# Designing a minibinder against a helical surface of Soj

A tyrosine stood out on this surface of the sporulation initiation inhibitor protein Soj, offering both a ring to pack against and a hydroxyl for hydrogen bonding. Nonpolar residues lay beside it, with charged and amide side chains nearby.

Target sequence: MAKIIAITNQKGGVGKTTTATALAAGLNRKGKKALLIDTDPQCNSTDTYRAQTEDVATLYDVLCEDEPASTSIQHTETGDILAADRLLVNAASRLPSVGSNNVLKMALQPVLGLYDYIIIDTPPTLGVLLANALTAADTVIVPLSPDRYSLQGLADLYKSIREAQKYTNPTLTVEGVLLTQYNGRTNLSKDITADLPNIAQGMQTVVFDTRIRLSVAAKEAQALQRSLFDHAPNSTTAQDYMQLVNELLERGI

Starting minibinder: SNPDEPLTPEQIRELADEVQARARELTGIPVPDLSDADLIAAAEDMGLIRRDTIPVVFFIIDLQAQ

Predicted complex (target, then binder):
Amino acid sequence: MAKIIAITNQKGGVGKTTTATALAAGLNRKGKKALLIDTDPQCNSTDTYRAQTEDVATLYDVLCEDEPASTSIQHTETGDILAADRLLVNAASRLPSVGSNNVLKMALQPVLGLYDYIIIDTPPTLGVLLANALTAADTVIVPLSPDRYSLQGLADLYKSIREAQKYTNPTLTVEGVLLTQYNGRTNLSKDITADLPNIAQGMQTVVFDTRIRLSVAAKEAQALQRSLFDHAPNSTTAQDYMQLVNELLERGI
Amino acid sequence: SNPDEPLTPEQIRELADEVQARARELTGIPVPDLSDADLIAAAEDMGLIRRDTIPVVFFIIDLQAQ
Repeated sequence: MAKIIAITNQKGGVGKTTTATALAAGLNRKGKKALLIDTDPQCNSTDTYRAQTEDVATLYDVLCEDEPASTSIQHTETGDILAADRLLVNAASRLPSVGSNNVLKMALQPVLGLYDYIIIDTPPTLGVLLANALTAADTVIVPLSPDRYSLQGLADLYKSIREAQKYTNPTLTVEGVLLTQYNGRTNLSKDITADLPNIAQGMQTVVFDTRIRLSVAAKEAQALQRSLFDHAPNSTTAQDYMQLVNELLERGI
Repeated sequence: SNPDEPLTPEQIRELADEVQARARELTGIPVPDLSDADLIAAAEDMGLIRRDTIPVVFFIIDLQAQ
């Protein structure tokens, strides 16, 4: 049955989308079947995969129009994706007032046997889309970058995780905190490195041994709508994300 | 406490009580209704460094979730 991993932080630009797409693509390169789910109305993962949003079923239709997940998955050159839709901004008003946080979890049940992993790229905001992702997930990865980290944002995210653990997903864990966009020579990188153990302790988790180094390769891959591993296989960022895949597999995820 | 060592669980509990009391004093909001922002602001007002604020505030969130 698929392991469901949510990639989440309350800050944009921390490498959340890059982490989600690189993890899914890297798992596929290791011979695993990975599904990417793009829950962000900005559609960045969807655009990277060149998935369609016009005249096809998307995550919006799965959540809000009761479309089956199995027939809404798109098979792209980059991998399998359940695409986002800009209409996802309306999810809070379209989902039922009771049970609204369980819709994704229930929709995924028929496809759990088809994949080894399901990677959920979450929006950077609190709300029903994040709650659905946390309710469906087995574990969470929290990317942090030196220049976009805030304690209040992390506290709000942790509160959302604890709420999911209490009401909808008691077995939800935090797999780890991932340092992204790292440049070890700056004061910002040194400051966040000093905070990481306390952040992980506070979230009842660990810091990944892998750190994702800063490079332009990830933004270039996204702009060119290519897998990071196809665009820049020898970049430091691609090497670091493959190391993250290996670290997850060694943990027995 | 020793600034070079992590807080013990007992120190975290004691500071959590102090942060909640300070946040209530600063805001007038009852402890169960304090926001994460109120707690962080109170910890900062008390002079807690970020290293200590993190585990204390997250401990309070854990208590509220129980």

The structures and binding outcomes described here were all computed, and none was measured in an experiment.

The binder had 66 residues, so every higher number below belongs to the target. Its third helix ran across the tyrosine, Tyr158, and the surrounding surface, while its second helix met Leu151, Gln152 and Ala155. Each variant was made from the current lead, initially the starting design, and compared with it.

## 1. Ala37→Glu

Ala37, in the binder's second helix, only grazed the target's Gln152. Replacing it with glutamate was predicted to leave binding about the same, and the substitution was not kept. The longer side chain did pack against Gln152, but that contact apparently added little.

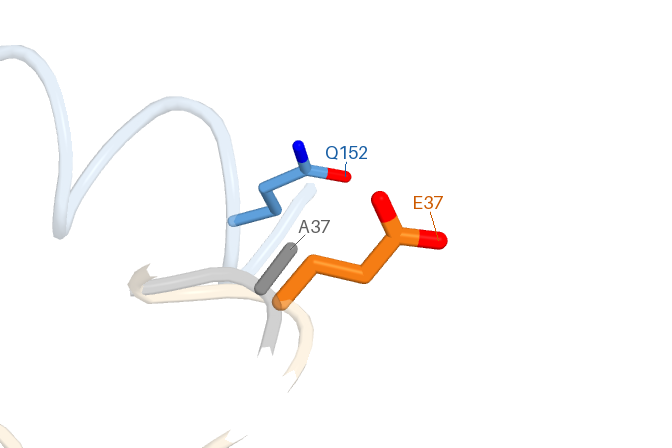
Ala37→Glu beside Gln152, with the old side chain in gray, the new one in orange and the target in blue. Throughout, dashed lines are the polar contacts of just the one model drawn; the text counts only contacts that most of the models share.

## 2. Leu34→Met

Leu34 sat in a binder loop and had no lasting contact with Soj. Methionine there was predicted to diminish binding sharply, and the variant could not be placed reliably on the target. The contacts did not explain this, although the leucine may have supported the binder's own fold.

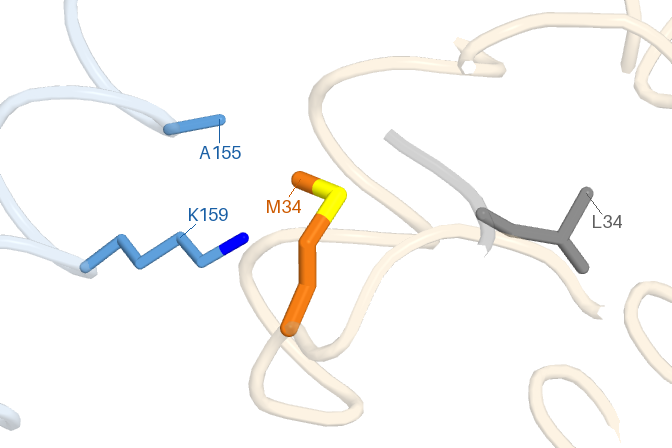
Leu34→Met, overlaid on the earlier design's pose, near the target's Ala155 and Lys159.

## 3. Ile61→Glu

From the third helix, Ile61 rested against the target's Ala155, Tyr158 and Lys159. With glutamate in its place, predicted binding was greatly diminished. No dependable arrangement of the complex emerged. Putting a carboxylate against a largely nonpolar patch probably cost more than any attraction to Lys159 could repay.

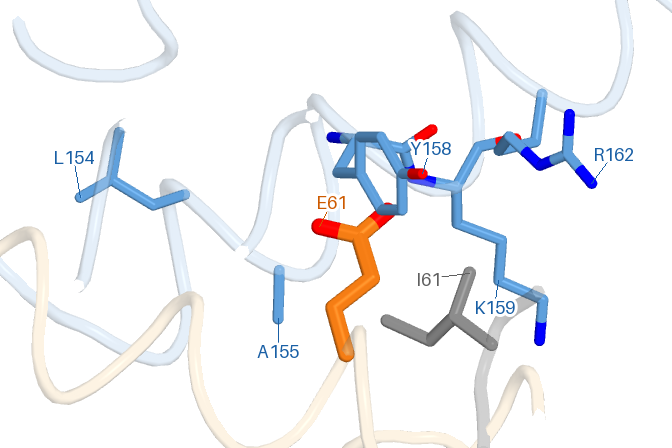
Ile61→Glu, superimposed on the earlier pose, with the target's Ala155, Tyr158, Lys159 and Arg162.

## 4. Phe58→Gly

Phe58, also in the third helix, lay among the target's Leu151, Leu154, Ala155, Tyr158, Gly202 and Met203. The change to glycine was predicted to diminish binding severely, leaving the binder's position uncertain. Glycine has no side chain to cover such a surface and also tends to destabilize helices, so either effect could have contributed.

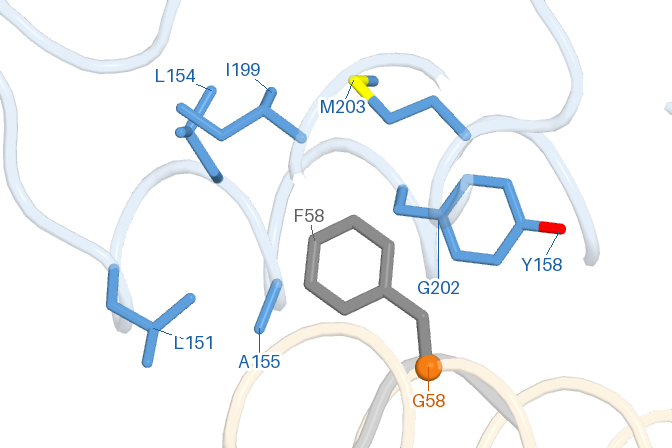
Phe58→Gly, laid onto the earlier pose, among target residues including Leu151, Tyr158 and Met203.

## 5. Ile40→His/Ala65→Arg

Ile40, in the second helix, packed against the target's Leu151 and Gln152. Ala65, at the end of the third, touched Arg162 and made a backbone hydrogen bond to Lys166. Together the substitutions were predicted to diminish binding greatly, and no well-defined complex formed in the model. Histidine may have been too polar for Leu151, or arginine may have been repelled by Arg162 and Lys166, but neither was tested alone.

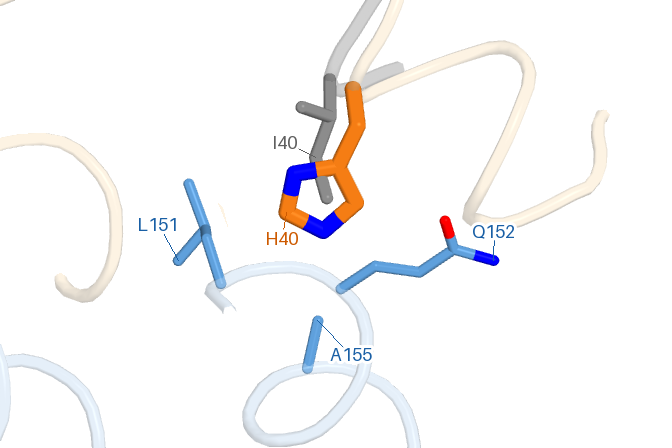
Ile40→His, overlaid on the earlier pose, with the target's Leu151, Gln152 and Ala155.

## 6. Asp36→Ile/Phe58→Ile

Asp36, in the second helix, touched the target's Ala155 and lay near the like charge of Asp156, while Phe58 occupied the nonpolar patch beside Tyr158. The pair of isoleucines diminished predicted binding, and the new contacts could not be assigned with confidence. Isoleucine branches close to the backbone and may have fitted position 58 poorly, though losing a polar group at 36 could also have mattered.

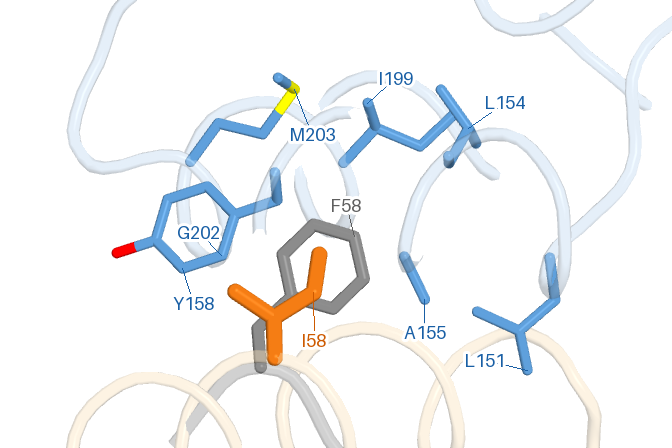
Phe58→Ile among target residues including Leu151, Ala155, Tyr158 and Gly202.

## 7. Ala37→Thr

Threonine replaced the binder alanine that brushed the target's Gln152. Predicted binding was essentially unchanged, so the starting design remained the current lead. Thr37 formed a hydrogen bond with Gln152. Such a bond can merely replace one with water, which may be why added contact again brought no clear gain here.

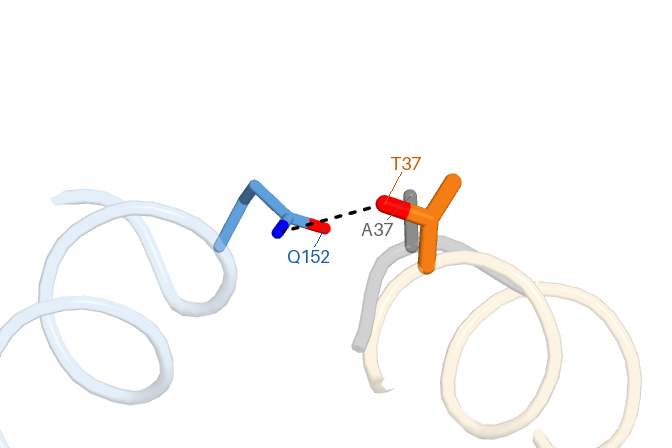
Ala37→Thr next to the target's Gln152.

## 8. Ile61→Phe

This variant put an aromatic ring where Ile61 had met the target's Ala155, Tyr158 and Lys159. It was predicted to diminish binding, and it had no trustworthy placement on Soj. Phenylalanine did less harm than glutamate had, suggesting that nonpolar character helped at this position but that size and shape counted too.

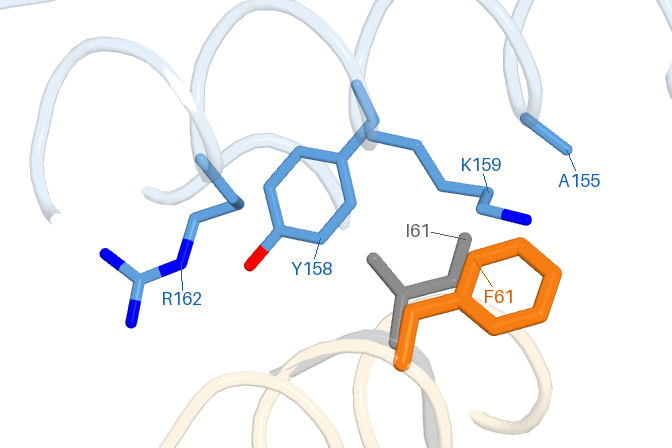
Ile61→Phe with the target's Ala155, Tyr158, Lys159 and Arg162.

## 9. Phe58→Tyr

Tyrosine added a hydroxyl to the binder ring that lay among the target's Leu154, Tyr158 and Met203. Binding was predicted to diminish steeply, with no reliable bound structure to inspect. A plausible cause was the hydroxyl, which needed extra room and would have had to shed water in mostly nonpolar surroundings.

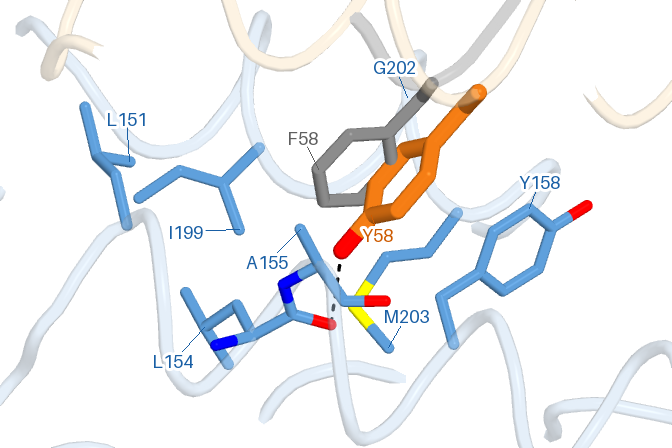
Phe58→Tyr among target residues including Leu154, Tyr158 and Met203.

## 10. Asp62→Asn/Gln66→Val

Asp62, in the third helix, packed against the target's Tyr158, hydrogen-bonded to it and to Gln204, and formed a salt bridge with Arg162. The binder's terminal Gln66 made only glancing contact with Lys166. The double substitution was predicted to diminish binding heavily, and the complex became ill defined. Loss of the aspartate's charge seemed the likelier cause, since asparagine cannot form a salt bridge, but a contribution from valine could not be excluded.

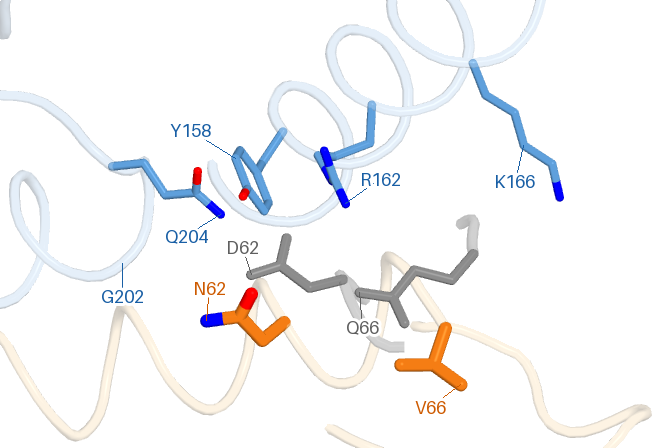
Asp62→Asn/Gln66→Val, superimposed on the earlier pose, with the target's Tyr158, Arg162, Lys166 and Gln204.

## 11. Arg51→Gln

Arg51, early in the third helix, leaned against the target's Asn198. Glutamine was predicted to boost binding, and this variant became the current lead. Gln51 touched Asn198 only lightly, while the binder's Asp36 gained packing against Asp156. These contacts did not readily explain the gain. Removing a long, charged side chain that had no salt bridge to the target may have let the helix settle better.

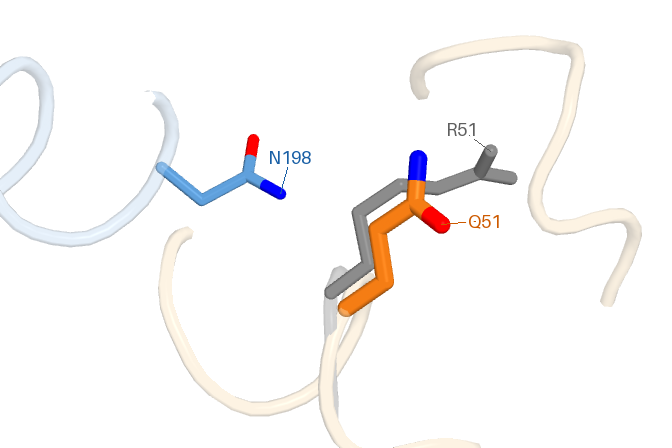
Arg51→Gln beside the target's Asn198.

## 12. Arg50→Ile/Ile61→Phe

In the current lead, Arg50 of the third helix packed against the target's Asp195 and formed a salt bridge with it. Ile61 still met Ala155, Tyr158 and Lys159. Changing both greatly diminished predicted binding and left no convincing bound arrangement. Phe61 had already been unfavorable alone, and losing the salt bridge probably added to the cost.

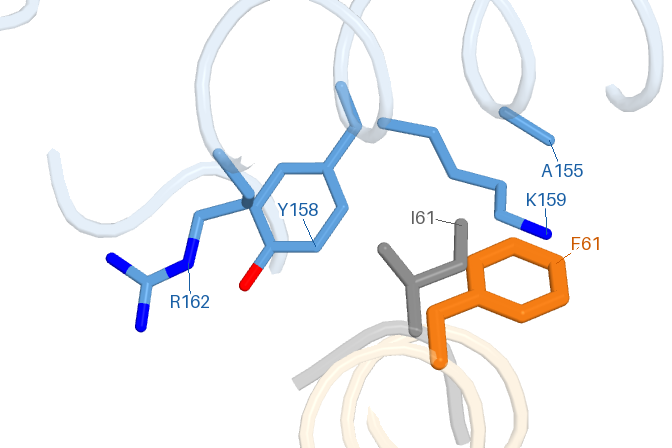
Ile61→Phe near the target's Ala155, Tyr158, Lys159 and Arg162.

## 13. Pro55→Leu

Pro55 lay within the third helix and made no consistent contact with Soj. The change to leucine was predicted to boost binding, and it joined Gln51 in the current lead. Leu55 packed against the target's Asn198 and Gln201. In addition, the binder's Arg50 regained a hydrogen bond to Tyr149, and Gln51 made a backbone hydrogen bond to Asn198. Leucine may have helped both by covering more surface and by supplying the backbone NH that proline lacks, allowing a more regular helix.

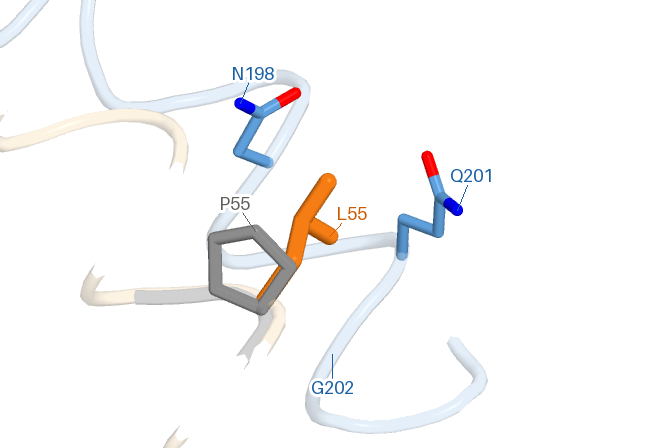
Pro55→Leu with the target's Asn198, Gln201 and Gly202.

## 14. Ile61→Phe/Ala65→Asp

These binder positions lay about a helical turn apart, Ile61 against the target's Ala155, Tyr158 and Lys159, and Ala65 against Arg162 with a backbone hydrogen bond to Lys166. The combination was predicted to diminish binding drastically, and its contacts were too uncertain to read. Aspartate might have paired with the nearby positive charges, but any such benefit failed to rescue a variant carrying Phe61. Its own effect remained unknown.

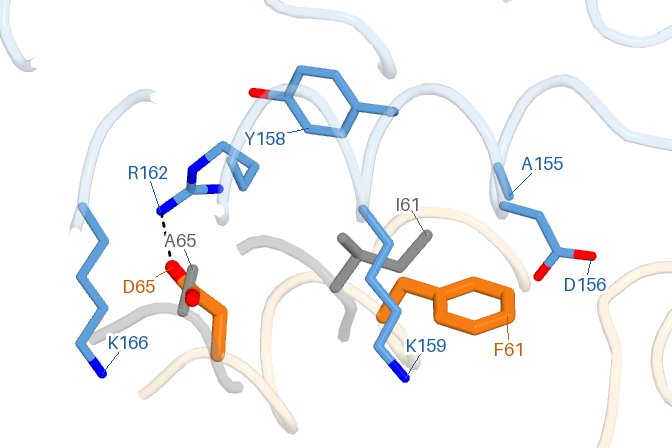
Ile61→Phe/Ala65→Asp with target residues including Tyr158, Lys159, Arg162 and Lys166.

## 15. Arg50→Ile

The binder's Arg50 now packed against the target's Tyr149 and Asp195, with a hydrogen bond to the former and a salt bridge to the latter. Isoleucine alone diminished predicted binding. It merely skimmed Tyr149, Leu151 and Asp195, which suggested that the position needed the reach and positive charge of arginine.

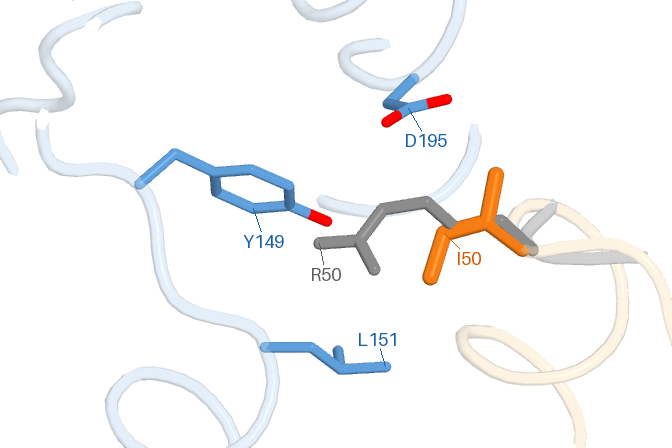
Arg50→Ile with the target's Tyr149, Leu151 and Asp195.

## 16. Ile54→Phe

Ile54, in the third helix, nestled among the target's Leu151, Asp195, Asn198 and Ile199. Phenylalanine was predicted to diminish binding by a wide margin. The ring kept the same neighbors, and the binder's Thr53 gained contact with Leu151. In the second helix, however, Asp36 lost a hydrogen bond to the backbone of Asp156, and Ala37 lost its packing against Gln152. The bulkier residue may have shifted the binder enough to loosen these more distant contacts.

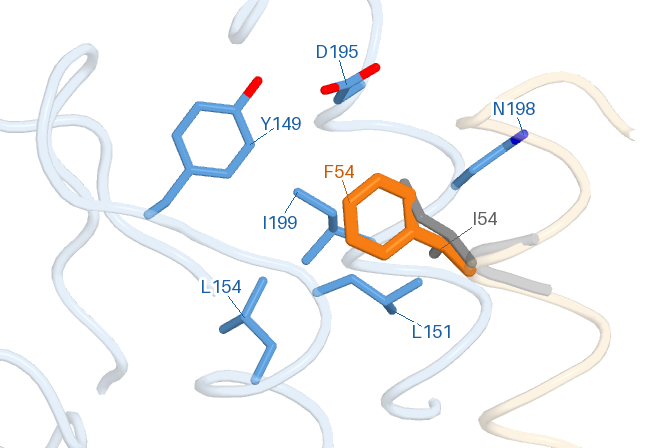
Ile54→Phe among target residues including Leu151, Asp195, Asn198 and Ile199.

## 17. Phe58→Tyr

Tyrosine appeared at position 58 again, now alongside Gln51 and Leu55. The phenylalanine it replaced still touched the target's Leu151, Leu154, Ala155, Tyr158, Gly202 and Met203. Predicted binding was once more sharply diminished. This time the contacts could be read: Tyr58 hydrogen-bonded to the backbone of Ala155 but no longer packed against Leu151. The binder's Arg50 picked up contact with Leu151, and Gln66 lost a backbone hydrogen bond to Lys166. The new bond apparently did not repay the cost of accommodating the hydroxyl.

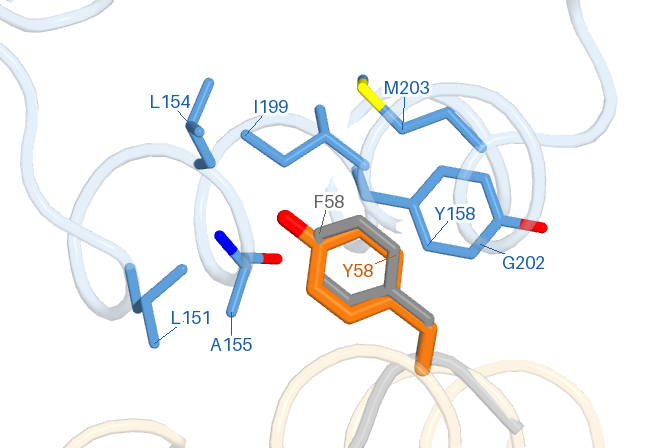
Phe58→Tyr with target residues including Leu151, Ala155 and Tyr158.

## 18. Asp36→Asn/Phe58→Leu

The binder's Asp36 packed against the target's Ala155 and Asp156 and hydrogen-bonded to the latter's backbone, holding like charges close together. Phe58 spanned the nonpolar patch from Leu151 to Met203. These substitutions together were predicted to boost binding greatly, and both entered the current lead.

Asn36 packed against Ala155 and hydrogen-bonded to its backbone and to Asp156. Leu58 covered a smaller area, touching Ala155, Tyr158 and Gly202, and the binder's Ala65 lost its backbone hydrogen bond to Lys166. The neutral amide plausibly relieved charge repulsion, while leucine may have allowed a closer fit without sacrificing nonpolar character. Neither substitution was tested alone, so the credit belonged to the pair.

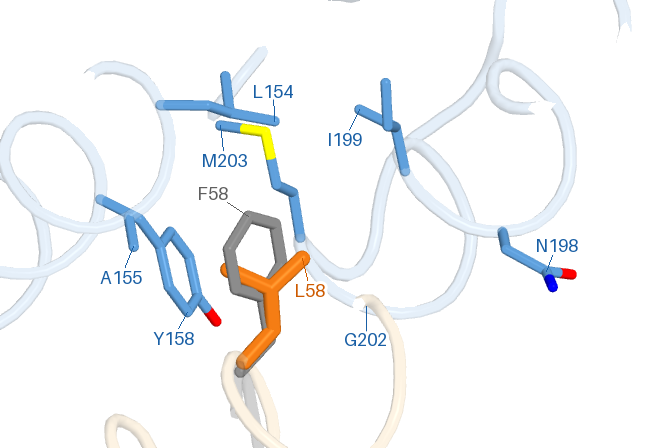
Phe58→Leu among target residues including Ala155, Tyr158 and Gly202.

## What Soj wanted from a binder

Variant 18 was the best design overall. It carried Asp36→Asn/Arg51→Gln/Pro55→Leu/Phe58→Leu, was predicted to bind far better than the starting design, and had a confidently modelled interface.

Final sequence: SNPDEPLTPEQIRELADEVQARARELTGIPVPDLSNADLIAAAEDMGLIRQDTILVVLFIIDLQAQ

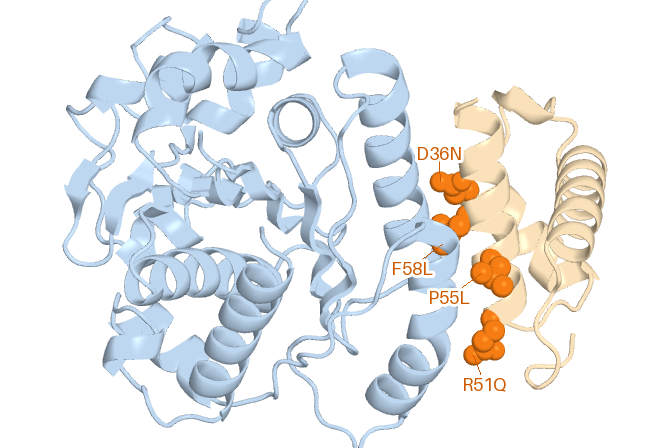
The whole final complex, with Soj in pale blue, the binder in pale orange and the side chains that differ from the start as orange spheres.

The predictions favored an aliphatic stripe along the binder's third helix. Ile54 met the target's Leu151 and Ile199, Leu55 reached Asn198 and Gln201, and Leu58 and Ile61 lay against Ala155 and Tyr158. Ile40 extended the packing from the second helix. Fit appeared to matter more than bulk, since phenylalanine at 54 or 61 and tyrosine at 58 were all unfavorable. So were glycine at 58 and a negative charge at 61.

Around that stripe, the predictions favored complementary charges, with the binder's Arg50 facing Asp195 and its Asp62 facing Arg162 while hydrogen-bonding to Tyr158 and Gln204. Neutral amides suited position 51 and, at least together with Leu58, position 36 beside the target's Asp156. Position 37 tolerated both substitutions tried, whereas the loop residue Leu34 fared better than methionine despite having no steady contact with Soj. An extra hydrogen bond was not enough in itself to boost predicted binding: the favored design combined well-fitted nonpolar side chains at the center with polar groups matched to the target around the edge.